# Reshaping a minibinder against the UPF0291 protein SAMN02745221_02110

The target, from Bacillota: MADNNQPAGISEEKINRINELVRKKKTIGLTEEELKEQKELYAEFLSNIRKQVEVQLYAAGFTKKPKN

The starting binder, 82 residues long: SDEEYLRELEKRLSSLMKRLFKRMSPDYVEEIRDEFRDMIRRKLASAAAAGRPIVKSDLEDEIADEVLDFIDRLEEKVAAMQ

The predicted pose of the binder on its target:
Amino acid sequence: MADNNQPAGISEEKINRINELVRKKKTIGLTEEELKEQKELYAEFLSNIRKQVEVQLYAAGFTKKPKN
Amino acid sequence: SDEEYLRELEKRLSSLMKRLFKRMSPDYVEEIRDEFRDMIRRKLASAAAAGRPIVKSDLEDEIADEVLDFIDRLEEKVAAMQ
Repeated sequence: MADNNQPAGISEEKINRINELVRKKKTIGLTEEELKEQKELYAEFLSNIRKQVEVQLYAAGFTKKPKN
Repeated sequence: SDEEYLRELEKRLSSLMKRLFKRMSPDYVEEIRDEFRDMIRRKLASAAAAGRPIVKSDLEDEIADEVLDFIDRLEEKVAAMQ
């Protein structure tokens, strides 16, 4: 089954890794490499959120102006 | 009424937050959700206190800008991480 109806997003694997790093940081801490990985994954996640925000704001009814 | 509109607007914004972050661990989302809620509540309280009727389209445009600015601030926090 193809789920290509939505704008490009961050992969489920990257989401799972972000969640794993969050848990590890709160328990035993992260290595320097893991901190760098977390920063990069957060940046990619938030970049994808920014791309979706205009669509989501329109879908939630917060603007009447056409989106790009 | 304006009060009813503002309550419904807050509900819609809470739903937006839930959709944007629904795949994320609560441990990651909890602080972000609290900050978003505080930002929205301050914006809506300011609109309620303005002493004039609410122009819905103007307020909703301002809120859209605030949401985008909120995302900017999250990105800045990430850029500042060690």

The site is largely helical. On the target, Ile15, Ile18, Val22, Tyr42, Phe45, Leu46, Ile49, Val53 and Leu57 offer hydrophobic surface, bordered by Asn19, Lys26, Lys39 and Arg50, with Phe62 in a following loop. Every structure and change in binding here comes from computation, not experiment.

Each round alters the working design, the best so far. Replaced residues always belong to the binder, and the partners they touch belong to the target.

## Round 1: leucine 20 to glutamine, leucine 74 to isoleucine

Problem: Leu20, in the first helix, rests on Ile49; Leu74, in the third, meets Leu46. What follows from changing both?

Solution: The variant scores far below the starting design, with no reliable pose. A polar amide may suit Ile49 poorly, though either replacement could be responsible.

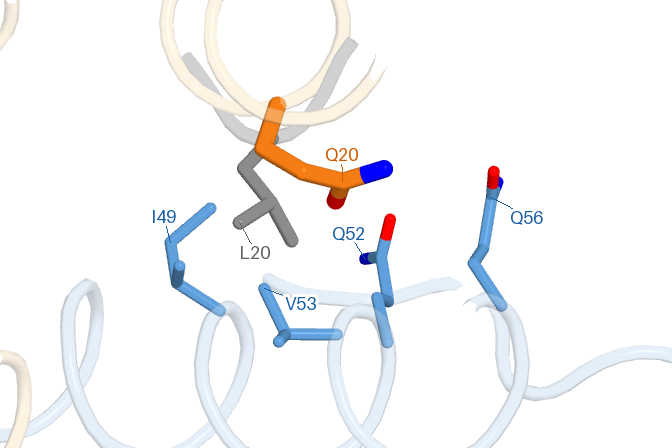
Leucine 20 to glutamine near Ile49 and Val53, with the old side chain gray, the new orange and target residues blue. In every panel, a dashed line is a polar contact in that particular model; the description keeps to bonds found in a majority of the models.

## Round 2: methionine 24 to isoleucine, tyrosine 28 to leucine

Problem: Met24, in a loop, touches Ile15, Ile18 and Phe45. Tyr28, in the second helix, touches Tyr42 and Phe45. How do branched aliphatic side chains compare?

Solution: They are predicted to improve binding, and both enter the working design. Ile24 keeps all three partners, while Leu28 trades Phe45 for Val22. Binder Val78 gains Leu46, and Met81 loses Gln38. Compact hydrophobic groups may fit this patch better, but the credit cannot be divided.

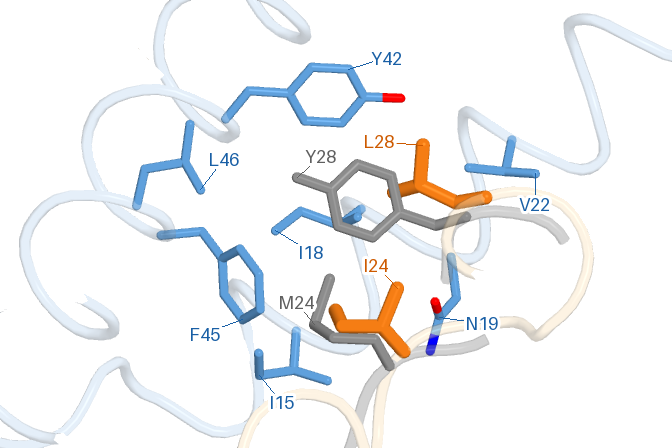
Methionine 24 to isoleucine and tyrosine 28 to leucine, among Ile15, Val22, Tyr42 and Phe45.

## Round 3: isoleucine 24 to leucine, isoleucine 71 to leucine, valine 78 to alanine

Problem: Ile24 covers Ile15, Ile18 and Phe45. On the third helix, Ile71 meets Arg50, and Val78 spans Lys39, Tyr42, Ala43 and Leu46. Does reshaping these help?

Solution: The combination is computed to be unfavorable. Leu24 keeps its partners and Leu71 adds Val53, but Ala78 retains only Tyr42, and binder Ala79 loses its backbone hydrogen bond to Lys39. A looser helix end is a plausible cause.

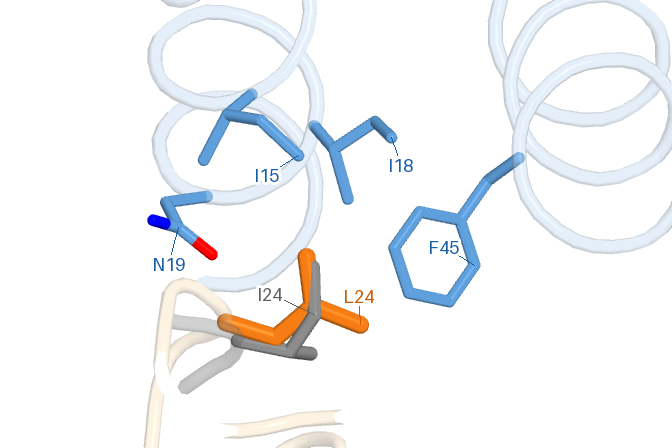
Isoleucine 24 to leucine beside Ile15, Ile18 and Phe45.

## Round 4: alanine 64 to methionine, valine 78 to alanine

Problem: Ala64, on the third helix, grazes Leu57, while Val78 lies against Lys39, Tyr42, Ala43 and Leu46. What if one grows and the other shrinks?

Solution: Predicted binding is greatly impaired, and no dependable complex emerges. Lost packing at position 78 may contribute.

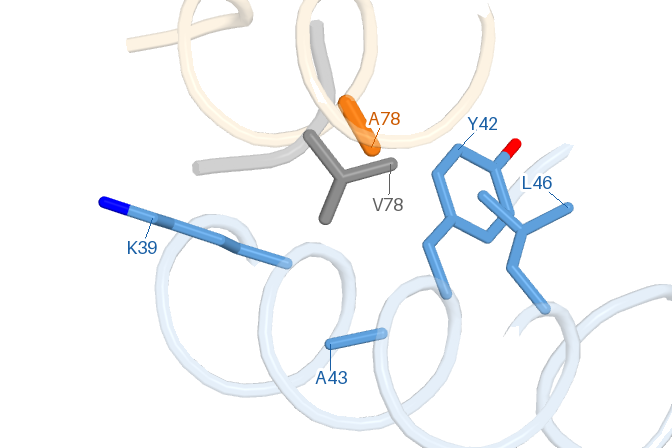
Valine 78 to alanine near Lys39, Tyr42, Ala43 and Leu46.

## Round 5: isoleucine 24 to glycine, aspartate 72 to phenylalanine, valine 78 to isoleucine

Problem: Ile24 sits on the Ile15 patch, Asp72 forms a salt bridge with Arg50, and Val78 contacts the surface around Tyr42. Where does this trio land?

Solution: It scores below the working design. Gly24 only brushes Ile15 and Phe45, Phe72 forfeits the salt bridge, and Ile78 misses Lys39. Binder Arg23 and Ser25 lose their backbone hydrogen bonds to Asn19, perhaps because glycine loosens the loop.

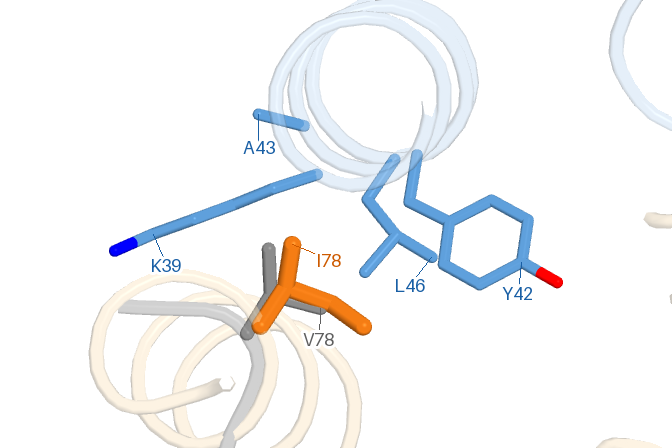
Valine 78 to isoleucine near Lys39, Tyr42, Ala43 and Leu46.

## Round 6: leucine 20 to alanine, aspartate 61 to serine, glutamate 75 to isoleucine

Problem: Leu20 now touches Ile49, Gln52 and Val53. On the third helix, Asp61 has no steady partner, and Glu75 meets Leu46 and pairs with Arg50. What happens with less bulk at 20 and two fewer charges?

Solution: The change is computed to be favorable, and all three replacements are carried forward. Ala20 keeps Ile49, Ser61 forms a backbone-to-backbone hydrogen bond with Phe62, and Ile75 keeps Leu46 without the salt bridge. Binder Leu16 gains Val53 and Leu57, and Phe21 gains Leu46, although Val78 loses it. The smaller residue may let the first helix settle closer, but no replacement is tested alone.

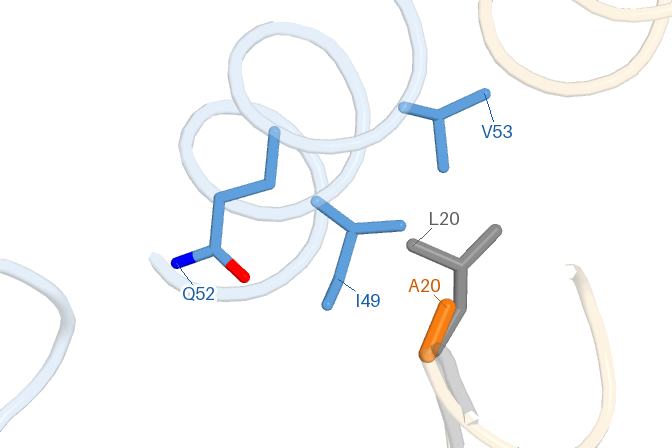
Leucine 20 to alanine beside Ile49, Gln52 and Val53.

## Round 7: leucine 13 to tyrosine, aspartate 27 to glutamate, alanine 79 to leucine

Problem: Leu13, in the first helix, touches Phe62; Asp27, in the second, pairs with Lys26; Ala79's backbone bonds to Lys39. What does enlarging each do?

Solution: The result scores far below the working design. Glu27 keeps the salt bridge and Leu79 adds Ala43, but Tyr13 moves from Phe62 to Leu57. Binder Leu16 and Val67 both lose Leu57, suggesting that the ring displaces them.

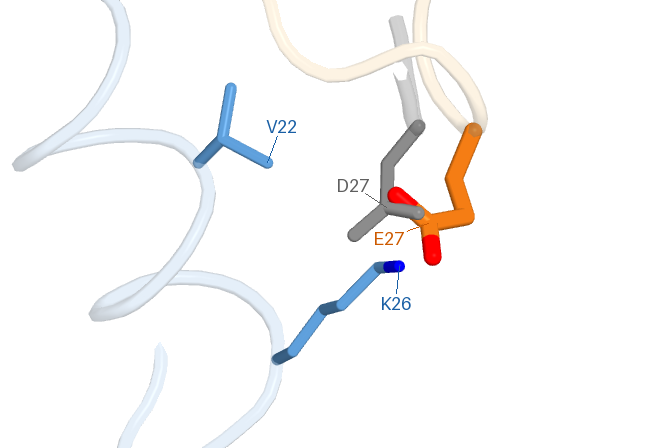
Aspartate 27 to glutamate near Val22 and Lys26.

## Round 8: glutamate 60 to aspartate, alanine 64 to leucine, isoleucine 75 to leucine

Problem: Glu60 and Ala64 lie against Phe62, and Ile75 against Leu46. How does this third-helix set fare?

Solution: It is computed to be highly unfavorable, leaving no trustworthy pose. The fit around Phe62 may be disturbed, but the cause is unresolved.

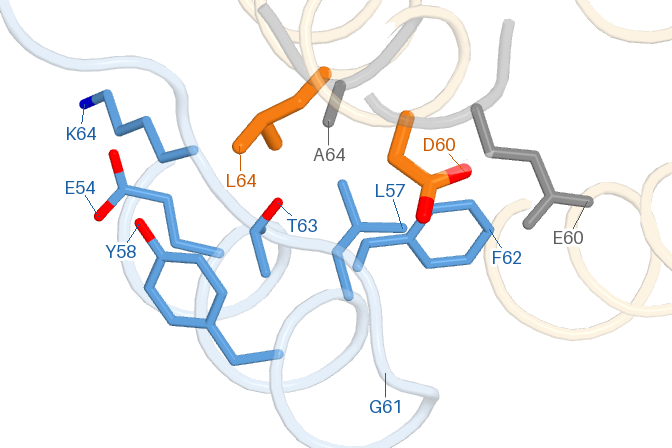
Alanine 64 to leucine and glutamate 60 to aspartate near Leu57 and Phe62.

## Round 9: alanine 20 to glycine, phenylalanine 21 to tyrosine, arginine 23 to lysine

Problem: Ala20 touches Ile49, and its helix neighbor Phe21 meets Phe45, Leu46 and Ile49. Loop residue Arg23 rests on Ile15, its backbone bonded to Asn19. Do these small chemical differences matter?

Solution: Together they are predicted to impair binding severely, and the placement becomes uncertain. Glycine can weaken a helix, and tyrosine's hydroxyl may be costly among hydrophobic partners.

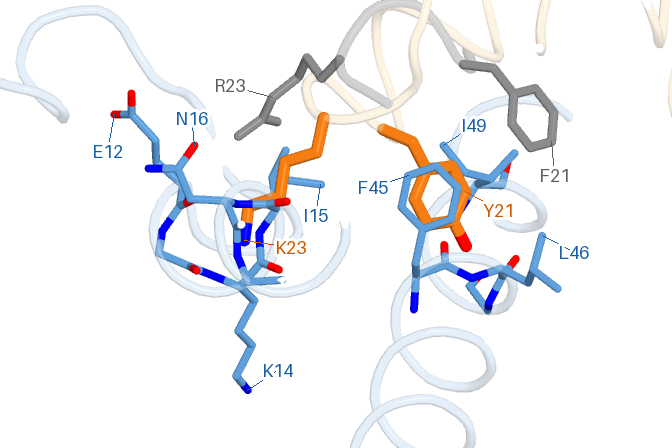
Phenylalanine 21 to tyrosine and arginine 23 to lysine, laid onto the earlier design's pose near Ile15, Phe45 and Ile49.

## Round 10: valine 29 to threonine, valine 78 to alanine

Problem: Val29, in the second helix, has no lasting target contact; Val78 touches Lys39, Tyr42 and Ala43. What is the effect?

Solution: The pair scores below the working design. Thr29 still has no steady partner, Ala78 loses Lys39, and binder Met81 loses Tyr42. Thinner packing again looks likely, though threonine could affect the binder's fold.

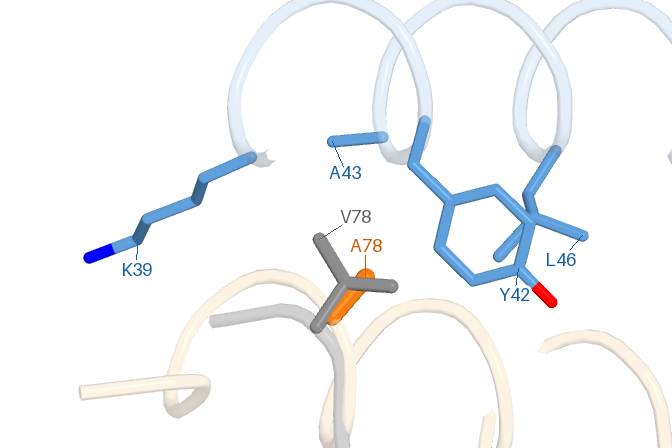
Valine 78 to alanine beside Lys39, Tyr42 and Ala43.

## Round 11: glutamate 60 to aspartate, valine 78 to isoleucine

Problem: Glu60 meets Phe62, and Val78 meets Lys39, Tyr42 and Ala43. What does one carbon fewer here and one more there do?

Solution: The pair is predicted to impair binding greatly. Both residues keep their partners, so the contacts do not explain the drop.

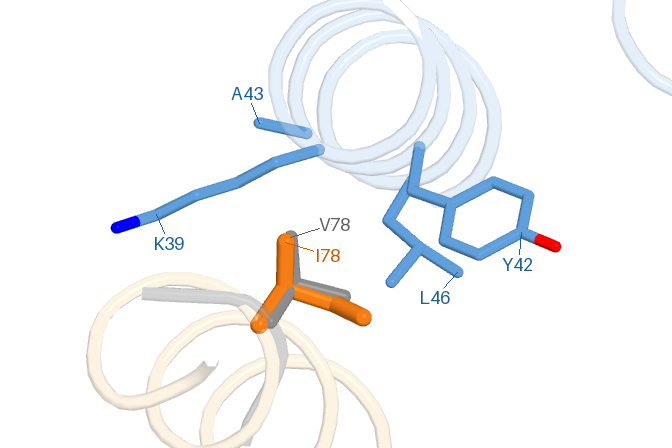
Valine 78 to isoleucine beside Lys39, Tyr42 and Ala43.

## Round 12: leucine 13 to lysine, isoleucine 24 to tyrosine, leucine 68 to phenylalanine

Problem: Leu13 touches Phe62, and Ile24 the Ile15 patch. Leu68, on the third helix, spans Arg50, Glu54 and Leu57. How are a charge and two rings received?

Solution: The variant scores far below the working design and has no convincing pose. Charge beside Phe62 or crowding by either ring could be responsible.

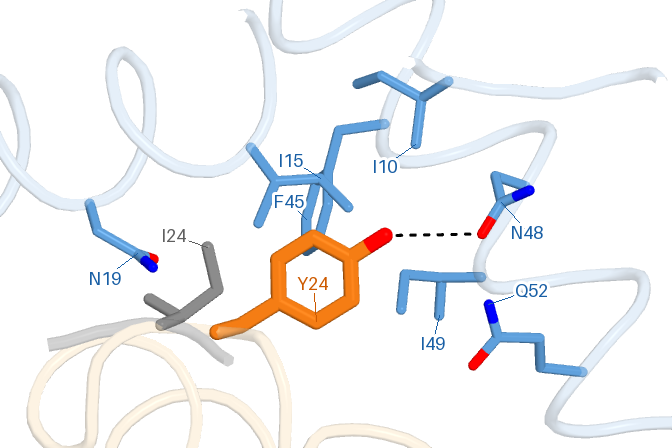
Isoleucine 24 to tyrosine near Ile15, Asn19 and Phe45.

## Round 13: phenylalanine 21 to tyrosine, arginine 23 to lysine, glutamate 60 to asparagine

Problem: Phe21 contacts Phe45, Leu46 and Ile49; Arg23 contacts Ile15 and Asn19; Glu60 contacts Phe62. What happens when Ala20 stays in place?

Solution: The set is computed to be strongly unfavorable, with no settled pose. The two replacements shared with round 9 come under suspicion, though Asn60 may contribute.

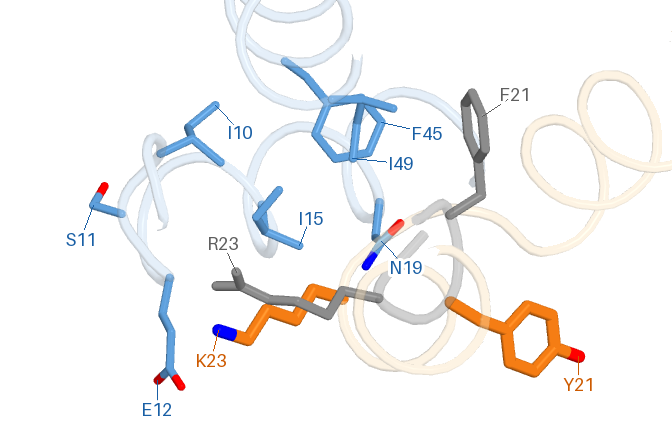
Arginine 23 to lysine and phenylalanine 21 to tyrosine near Ile15, Asn19 and Phe45.

## Round 14: alanine 20 to glycine, phenylalanine 21 to alanine

Problem: Both residues touch Ile49, and Phe21 also reaches Phe45 and Leu46. What comes of trimming them?

Solution: Predicted binding is badly impaired, and no clear pose remains. Removing the ring probably leaves a gap in the hydrophobic center.

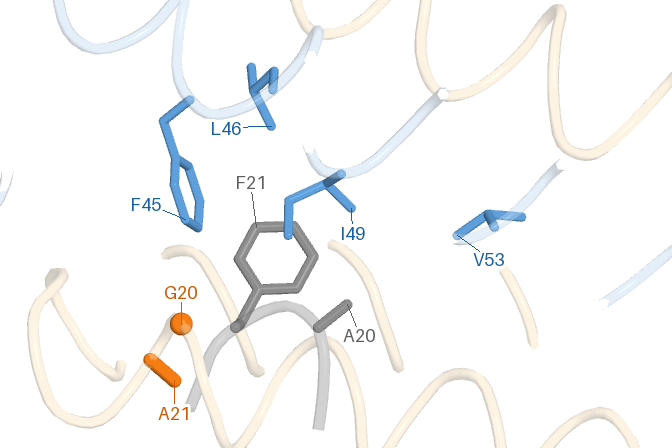
Phenylalanine 21 to alanine and alanine 20 to glycine near Phe45, Leu46 and Ile49.

## Round 15: leucine 28 to methionine, leucine 68 to tyrosine, isoleucine 71 to arginine

Problem: Leu28 touches Val22 and Tyr42; Leu68 touches Arg50, Glu54 and Leu57; Ile71 touches Arg50 and Val53. How do longer side chains do?

Solution: They score far below the working design, without a credible complex. Arg71 would bring positive charge beside the target's Arg50, one possible cause.

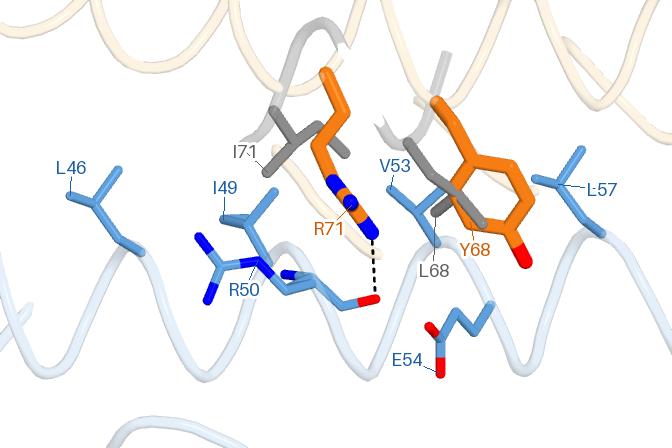
Leucine 68 to tyrosine and isoleucine 71 to arginine near Arg50, Val53 and Leu57.

## Round 16: valine 67 to isoleucine, isoleucine 71 to leucine

Problem: On the third helix, Val67 meets Leu57, and Ile71 meets Arg50 and Val53. Are similar hydrophobic residues interchangeable here?

Solution: The exchange is computed to be unfavorable. Leu71 keeps both partners, but Ile67 only skims Val53 and Leu57, suggesting that shape matters as well as hydrophobicity.

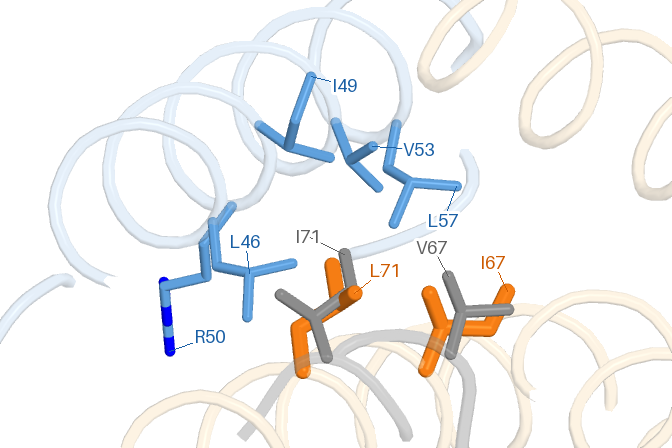
Valine 67 to isoleucine and isoleucine 71 to leucine near Arg50, Val53 and Leu57.

## Round 17: alanine 64 to methionine, aspartate 65 to glutamate

Problem: Ala64 touches Phe62, while neighboring Asp65 has no steady partner. What does lengthening both achieve?

Solution: The variant scores about level with the working design, which is retained. Met64 reaches Glu54, Leu57, Tyr58, Phe62, Thr63 and Lys64, and Glu65 remains without a steady partner. Binder Ser61 gains a hydrogen bond to the target's Lys65 backbone, but Leu68 loses Leu57, which may offset the gains.

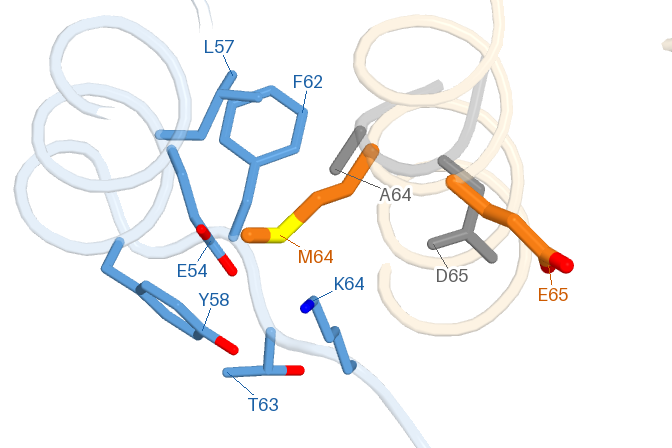
Alanine 64 to methionine and aspartate 65 to glutamate near Leu57, Tyr58 and Phe62.

## Round 18: phenylalanine 21 to tryptophan, isoleucine 24 to lysine, glutamate 60 to leucine

Problem: Phe21 and Ile24 flank Phe45, and Glu60 lies on Phe62. What follows from a larger ring and redistributed charge?

Solution: These are predicted to impair binding heavily, and the pose is unreliable. Tryptophan may crowd the interface, and lysine would bring charge into a hydrophobic patch.

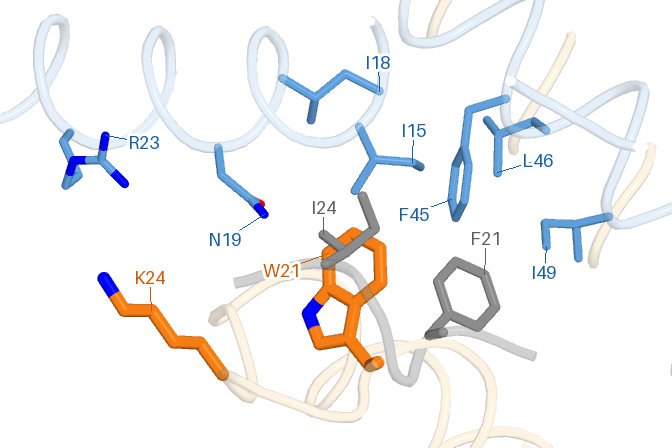
Phenylalanine 21 to tryptophan and isoleucine 24 to lysine, laid onto the earlier design's pose near Ile15, Ile18 and Phe45.

## Round 19: phenylalanine 21 to proline, glutamate 60 to lysine, leucine 68 to phenylalanine

Problem: Phe21 covers Phe45, Leu46 and Ile49; Glu60 touches Phe62; Leu68 spans Arg50, Glu54 and Leu57. How does this combination compare?

Solution: It scores far below the working design, with no firm placement. Proline removes the aromatic ring and may distort the helix, though the other replacements could matter too.

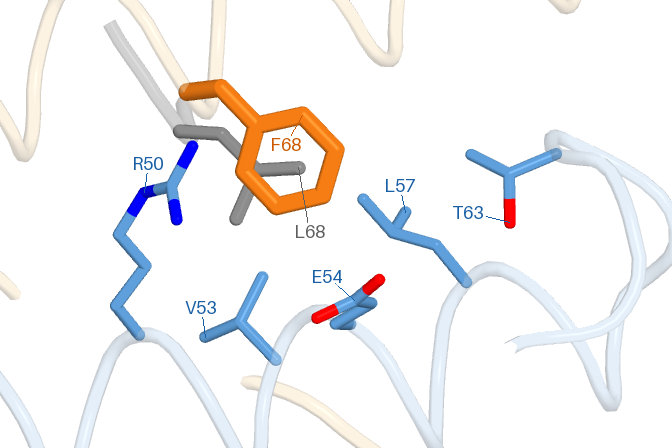
Leucine 68 to phenylalanine near Arg50, Glu54 and Leu57.

## What this target wants from a binder

The best design comes from round 6 and carries Ala20, Ile24, Leu28, Ser61 and Ile75. It scores far above the start, with a confidently predicted interface.

Its sequence: SDEEYLRELEKRLSSLMKRAFKRISPDLVEEIRDEFRDMIRRKLASAAAAGRPIVKSDLESEIADEVLDFIDRLIEKVAAMQ

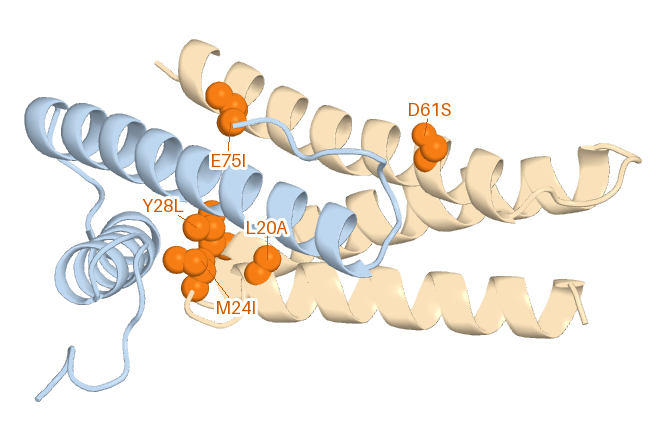
The whole final complex, target pale blue and binder pale orange, with side chains that differ from the start as orange spheres.

Since replacements always come in groups, preferences at single positions are inferences. The predictions favor a closely fitted hydrophobic face: binder Phe21 against the target's Phe45, Leu46 and Ile49, a small Ala20 beside it, Ile24 on Ile15 and Ile18, and Leu28 on Val22 and Tyr42. Aliphatic residues at binder positions 13, 16, 67, 68, 71, 74 and 75 extend that face, and valine is favored at 78 over smaller or larger alternatives.

Around it, the favored design pairs binder Asp27 and Asp72 with the target's Lys26 and Arg50, keeps Glu60 against Phe62, and makes backbone hydrogen bonds to target Asn19, Lys39 and Phe62.

The predictions argue against replacing binder Phe21 or Glu60, putting glycine at 20 or 24, adding rings at 13, 24 or 68, and placing positive charge at 13, 24 or 71. Extra contacts alone do not ensure better predicted binding.